# Shaping a minibinder for DNA polymerase III subunits gamma and tau

The binder covers a surface of helices, strands and loops where hydrophobic side chains lie among arginines. The target is an alphaproteobacterial sequence from DNA polymerase III subunits gamma and tau, possibly a single domain. All structures and outcomes here are computed, and none comes from an experiment.

Target: MRFSTKEDIEAPIEHVFASVTDFDGFERQALRRGAEVQRHDAYGKPGIGSEWNLKFKFRGRMREVYARMTEFEAPNGFVTATEAGGLEGDVALELVALSPRRTRMQVSVDLKARTLAGRLLVQSLKFARGNLNKRFANRTWQFAQDVERKYKESA

Starting binder, 67 residues in three helices: MSKIEKLWELMANFFANDFDEDSLDKILDLIDKLLEETDDEEEREVLKDMTSLLTFYIIFDDFFSIQ

Computed backbone of the complex, before any changes:
């Protein structure tokens, strides 16, 4: 099952890319929320081969997620392979400069399952696909607005 | 209707009806209870996959809601 959305951001592609790859910032936010975050950069910096292990408590329950960077091309985008239990999510982020100060961001999530039970679960979500895509698009839009606001405040 | 089937219905309604947080809490509580009670490995696998799906939802929602 695949979700995709596009947002236009009034900021240069280099600013947008720095914002979406601010992994130190994302990790600090997770730590403030009480998560355990471990990152290993195979080549000493964020890029292909970077891995994350997140352990966090949500509503009193421990959750664990693993992520690995599988594609990374500054300033155009990246792909991560994420997994939790028998479910996998490929998150792809692509940037295109529309002009020197305008960037199109496309975010895609491809949800897959390794187990038969997980495949049936993912298939059952097709009736909620519209609501899931709407929420995905709304969250992506909120993030894009924040990126644009921070650029304008720093310009 | 089995407990697993009821859980499926609750999850389907959660995703269809604006992601109500009270419903999410009920779903998570029921999953945890069933994981402690079940000795059926097939049920355990389904419950773990449901937890994983909610985990992806939580991380996605959280990832894009902070900035």
């Amino acid at each position: 099952m695949r979700f995709s959305t596009k947002e236009d951001i009034e900021a240069p592609i280099e600013h947008v890319f720095a914002s979406v790859t601010d992994f130190d910032g994302f990790e600090r936010q997770a730590l403030r929320r009480g998560a355990e975050v471990q990152r290993h950069d195979a080549y000493g910096k964020p890029g292909i081969g970077s891995e994350w292990n997140l352990k966090f408590k949500f509503r009193g329950r421990m959750r664990e997620v693993y992520a690995r960077m599988t594609e990374f091309e500054a300033p155009n985008g990246f792909v991560t392979a994420t997994e939790a239990g028998g479910l996998e999510g490929d998150v792809a982020l692509e940037l295109v400069a529309l002009s020197p100060r305008r960037t199109r961001m496309q975010v895609s999530v491809d949800l897959k399952a390794r187990t038969l039970a997980g495949r049936l679960l993912v298939q059952s979500l097709k009736f909620a696909r519209g609501n899931l895509n709407k929420r995905f698009a709304n969250r992506t839009w909120q993030f894009a607005q924040d990126v644009e606001r921070k650029y304008k405040e720093s310009a | 209707m089995s407990k697993i089937e009821k859980l499926w219905e609750l999850m389907a309604n959660f995703f269809a009806n604006d992601f109500d947080e009270d419903s999410l809490d009920k779903i998570l509580d029921l999953i945890d209870k069933l994981l402690e009670e079940t000795d059926d490995e097939e049920e355990r696998e389904v419950l773990k996959d449901m937890t994983s799906l909610l985990t992806f939802y939580i991380i996605f929602d959280d990832f894009f809601s902070i900035q």

Each mutant is built on the running best and compared with it. Changes always refer to the binder.

## The third helix and the tail

Q: Binder Ser52 hydrogen-bonds to the backbone of target Ala84 and rests against Leu87. What does S52E do?

A: The mutant is a poorer predicted binder, with no reliable placement on the target. Glutamate is probably too long for this spot, and it cannot donate serine's hydrogen bond.

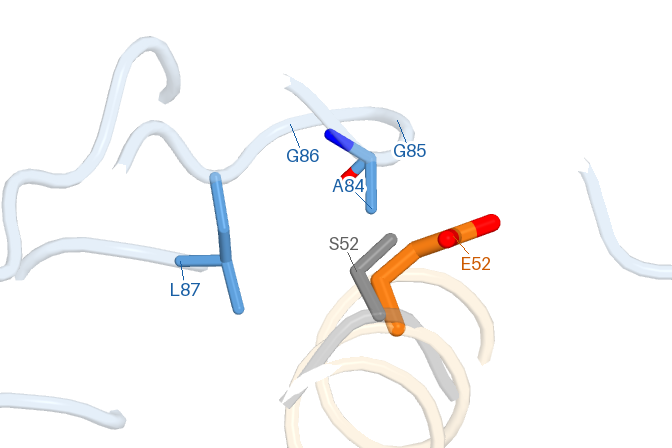
S52E near target Ala84 and Leu87, with the old side chain gray, the new one orange and target residues blue. These views use one predicted model apiece and draw its polar contacts as dashes; only those that persist from model to model count as bonds in the text.

Q: Binder Asp32 forms a salt bridge with target Arg61, while Ile66 touches target Gln29 and Gln67 touches target Asp146. How do D32N, I66R and Q67W fare together?

A: They are computed to be unfavorable, and the binding mode becomes uncertain. Losing the salt bridge may matter, but no change is isolated.

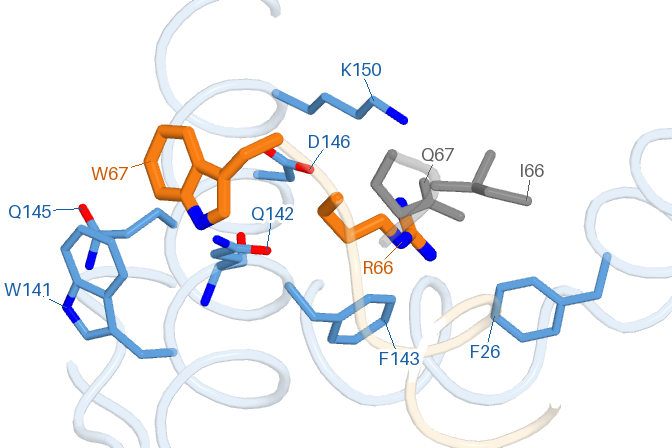
Q67W and I66R, laid onto the earlier design's pose, near target Phe26, Phe143 and Asp146.

Q: Binder Met50 lies against target Leu121, Leu53 against target Leu87, Leu121 and Leu125, and Gln67 against target Asp146. What follows from M50I, L53A and Q67K?

A: The result is a poorer predicted binder with no dependable pose. Alanine may leave a gap among the leucines, though the other changes could contribute.

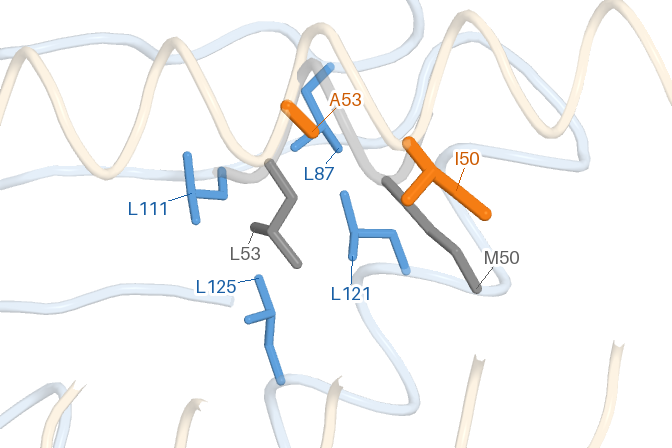
L53A and M50I near target Leu87, Leu121 and Leu125.

## The first helix and the hydrophobic patches

Q: Binder Phe15 contacts target Leu125 and Leu132, Thr51 meets target Arg63, and Phe64 meets target Arg139 and Phe143. What about F15W, T51I and F64Y?

A: Predicted binding is about the same, so the starting design stays. Trp15 keeps target Leu125 but not Leu132, Ile51 keeps target Arg63, and Tyr64 keeps only target Arg139. Individual effects could be masking one another.

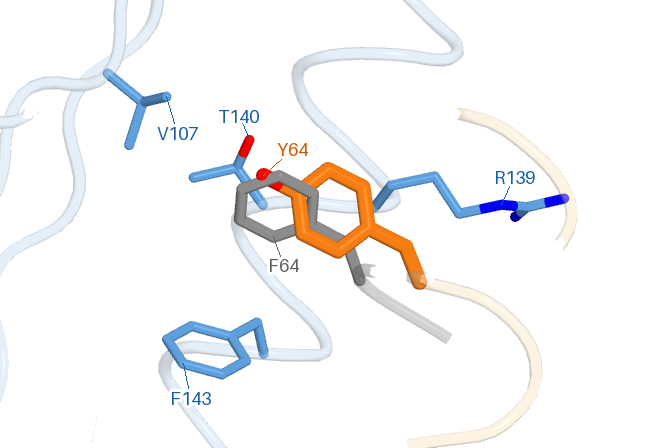
F64Y near target Val107, Arg139 and Phe143.

Q: How does F15Y alone affect the binder's hold on target Leu125 and Leu132?

A: The change is computed to be neutral. Tyr15 hydrogen-bonds to target Ser124 and contacts Leu125 and Ala128, but leaves Leu132. Binder Ala16 also loses its backbone hydrogen bond to target Asn131, so gains and losses may cancel.

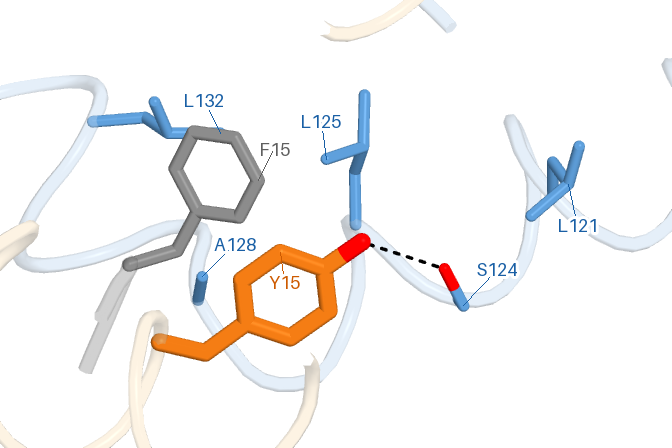
F15Y near target Ser124, Leu125, Ala128 and Leu132.

Q: Binder Val46 grazes target Ala117, and Ser65 grazes target Arg33 and Arg139. What if V46A and S65A accompany F15Y?

A: Again, predicted binding hardly moves. Tyr15 behaves as before, Ala46 has no lasting contact, and Ala65 just brushes target Arg139. Binder Asp18 gains a salt bridge to target Arg135, while other contacts lapse. The trimmed side chains apparently contributed little.

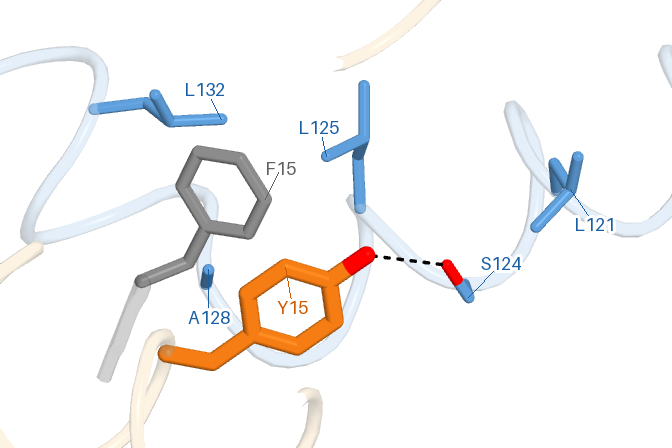
F15Y in the combined mutant, near target Ser124, Leu125 and Ala128.

Q: Binder Leu53 sits among the target's leucines, Phe60 touches target Phe136 and Arg139, and Gln67 touches target Asp146. How do L53E, F60M and Q67H compare?

A: This combination is computed to be unfavorable and cannot be placed with confidence. Burying a charge among leucines is a likely cost, though it is not tested alone.

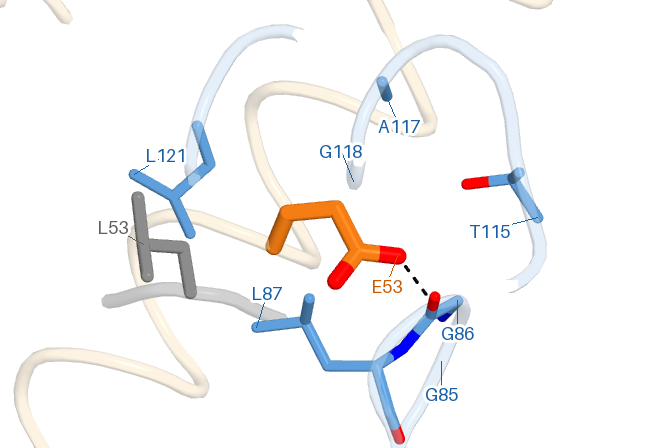
L53E near target Leu87, Ala117 and Leu121.

Q: Binder Phe63 leans on target Phe26. What happens with F63I?

A: The mutant is neither a better nor a poorer predicted binder. Ile63 makes no persistent contact, suggesting that the pairing with target Phe26 adds little here.

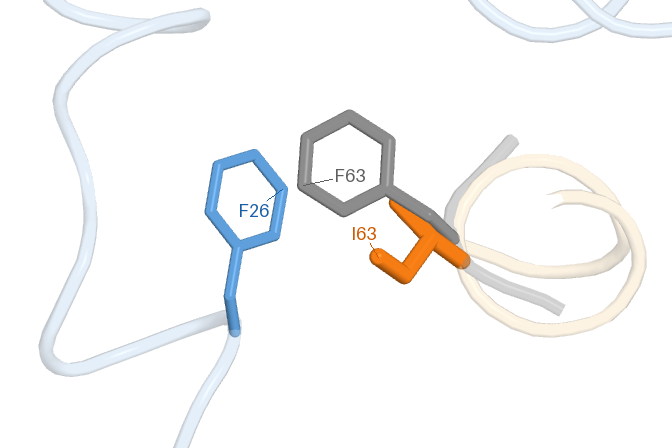
F63I near target Phe26.

Q: Binder Phe15 still rests on target Leu125 and Leu132. What does F15W do by itself?

A: It gives a better predicted binder, which becomes the running best. Trp15 keeps both leucines and adds target Ala128, so the larger ring probably covers the patch more fully. In the earlier combination it missed Leu132, suggesting that the benefit depends on the accompanying changes.

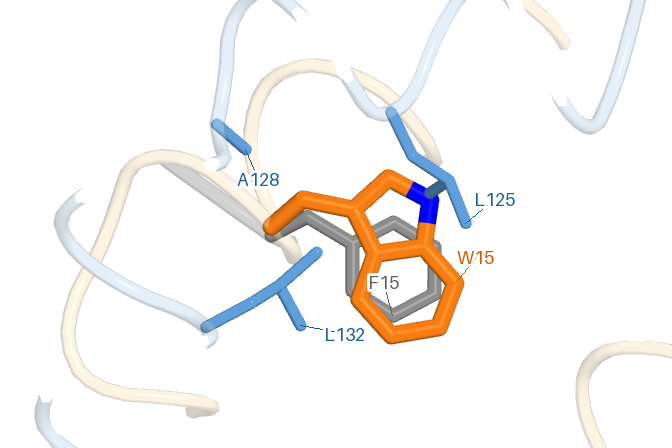
F15W near target Leu125, Ala128 and Leu132.

## Polar contacts and their neighbors

Q: Binder Ser52 touches target Ala84 and Leu87, still hydrogen-bonding to the Ala84 backbone. How does S52E fare with Trp15 present?

A: It is computed to be strongly unfavorable, again without a trustworthy pose. The same mismatch of size and hydrogen bonding probably applies.

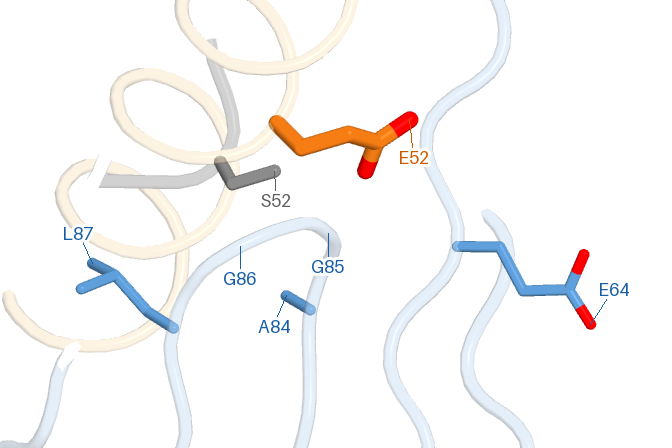
S52E near target Glu64, Ala84 and Leu87.

Q: Binder Trp15 covers target Leu125, Ala128 and Leu132, the Ala16 backbone hydrogen-bonds to target Asn131, and Asp32 pairs with target Arg61. What comes of W15R, A16K and D32S?

A: The mutant is a far poorer predicted binder, and its position is unresolved. Putting charges against a hydrophobic patch and removing a salt bridge could both be costly.

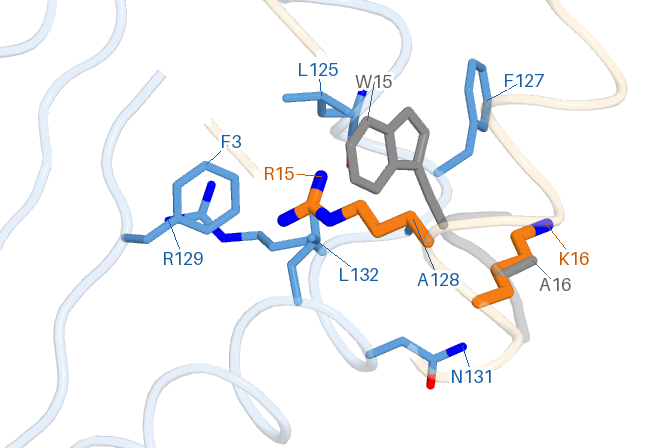
W15R and A16K, laid onto the earlier design's pose, near target Leu125, Phe127, Ala128 and Leu132.

Q: Binder Phe19 contacts target Asn131, Leu132 and Arg135. Asp61 forms salt bridges with target Arg135 and Arg139, and Phe64 contacts target Val107, Arg139 and Phe143. What about F19I, D61Q and F64D?

A: Together they are computed to be unfavorable, leaving no convincing pose. The loss of aromatic rings, salt bridges or both may be responsible.

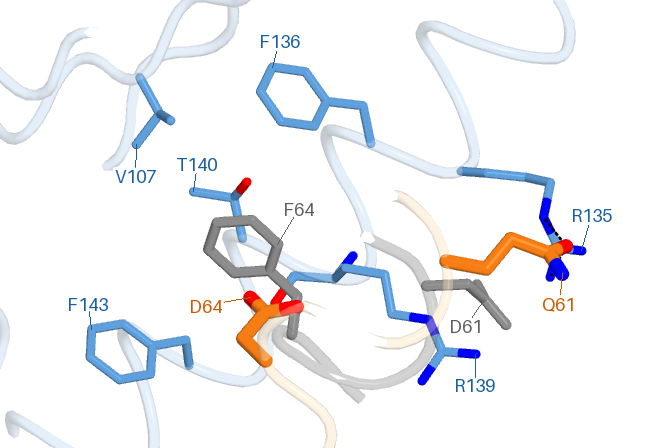
F64D and D61Q near target Val107, Arg135, Arg139 and Phe143.

## The target's strands and the interface rim

Q: Binder Ile59 touches target Phe56 and Val65, Ser65 touches target Arg139, and Ile66 touches target Arg33. How do I59F, S65F and I66S perform?

A: They make a better predicted binder, and all are carried forward. Phe59 adds target Leu54. Phe65 spans target Val107, Arg139 and Phe143, as binder Phe64 gives up the latter two, and Ser66 only skims target Arg33. Broader hydrophobic coverage is a plausible reason, but no single change can take the credit.

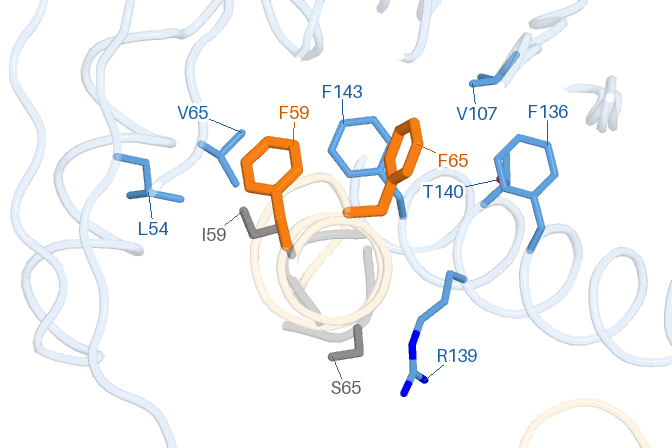
I59F and S65F near target Leu54, Val65, Val107 and Phe143.

Q: Binder Glu21 now has no stable contact, Asp25 forms a salt bridge with target Arg59, and the Asp62 backbone hydrogen-bonds to target Arg33. What do E21D, D25A and D62K bring?

A: The set is computed to be favorable and joins the running best. Asp21 meets target Phe58, Ala25 rests on target Arg59 without the salt bridge, and Lys62 makes only glancing contacts. Binder Phe64 gains target Val107 and Phe136. These shifts do not clearly explain the result.

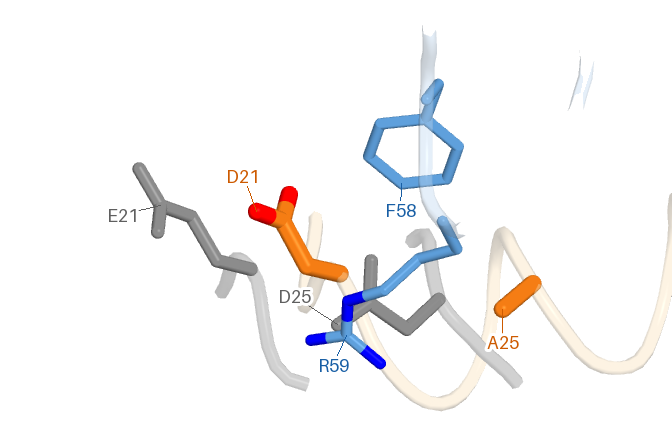
D25A and E21D near target Phe58 and Arg59.

Q: Binder Ala16 no longer contacts the target steadily. What is the effect of A16M?

A: This mutant is a better predicted binder and becomes the running best. Met16 lies against target Phe127 and Ala128, and its backbone again hydrogen-bonds to target Asn131. The long nonpolar side chain probably reaches surface that alanine leaves bare.

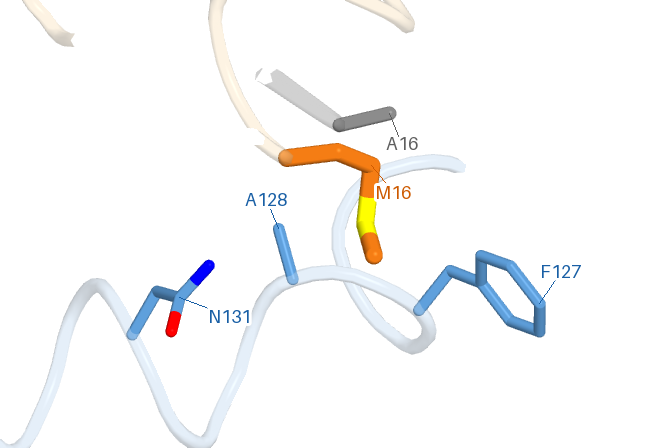
A16M near target Phe127, Ala128 and Asn131.

Q: Binder Leu53 remains against target Leu87, Leu121 and Leu125. What does its isomer do, in L53I?

A: The change is computed to be unfavorable and is dropped. Ile53 keeps target Leu87 and Leu125 but trades Leu121 for Val122. Shape seems to matter here as well as hydrophobicity, consistent with the mutants carrying alanine or glutamate.

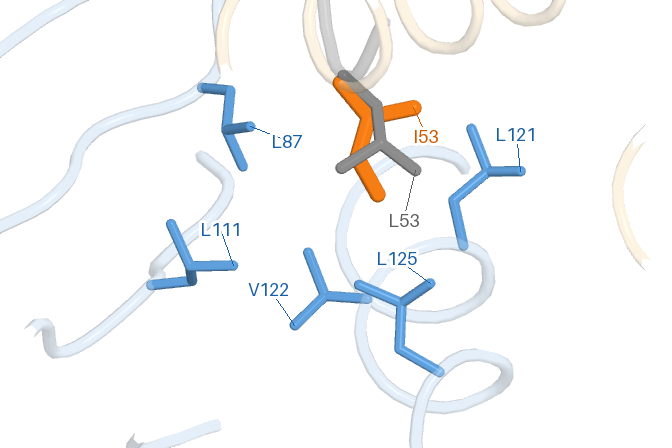
L53I near target Leu87, Leu121, Val122 and Leu125.

## What this surface wants

The overall best carries F15W, A16M, E21D, D25A, I59F, D62K, S65F and I66S. It is a far better predicted binder than the start, with a confidently modelled interface.

Final binder: MSKIEKLWELMANFWMNDFDDDSLAKILDLIDKLLEETDDEEEREVLKDMTSLLTFYIFFDKFFFSQ

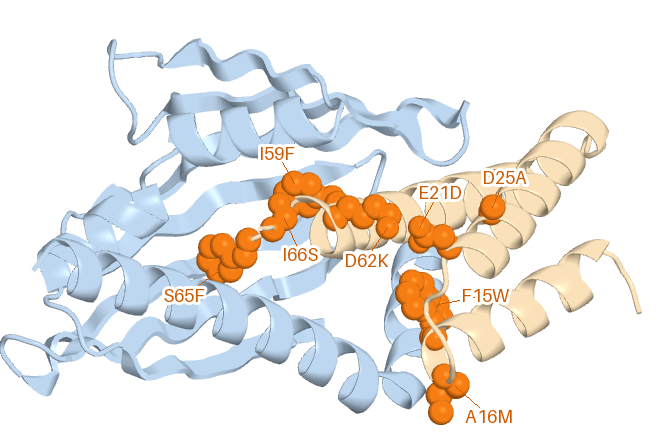
The final complex, with the target pale blue, the binder pale orange and side chains that differ from the start as orange spheres.

The predictions favor large nonpolar side chains against the target helix running from Leu121 to Leu132: tryptophan at binder position 15, methionine at 16 and leucine at 53, each supported by a single-change comparison. In the final model, binder phenylalanines at 56, 59, 60 and 63 to 65 cover the target's strands and adjoining helices, though their individual worth is less certain.

Among polar contacts, the predictions favor keeping the small binder Ser52 against the backbone of target Ala84. Combined mutants also suggest keeping binder Asp32 opposite target Arg61, and Asp61 opposite target Arg135 and Arg139, whereas the salt bridge from binder Asp25 appears dispensable.

They argue against glutamate at binder position 52, isoleucine at 53 and, more tentatively, charged side chains at 15, 16, 53 or 64, which face hydrophobic parts of the target.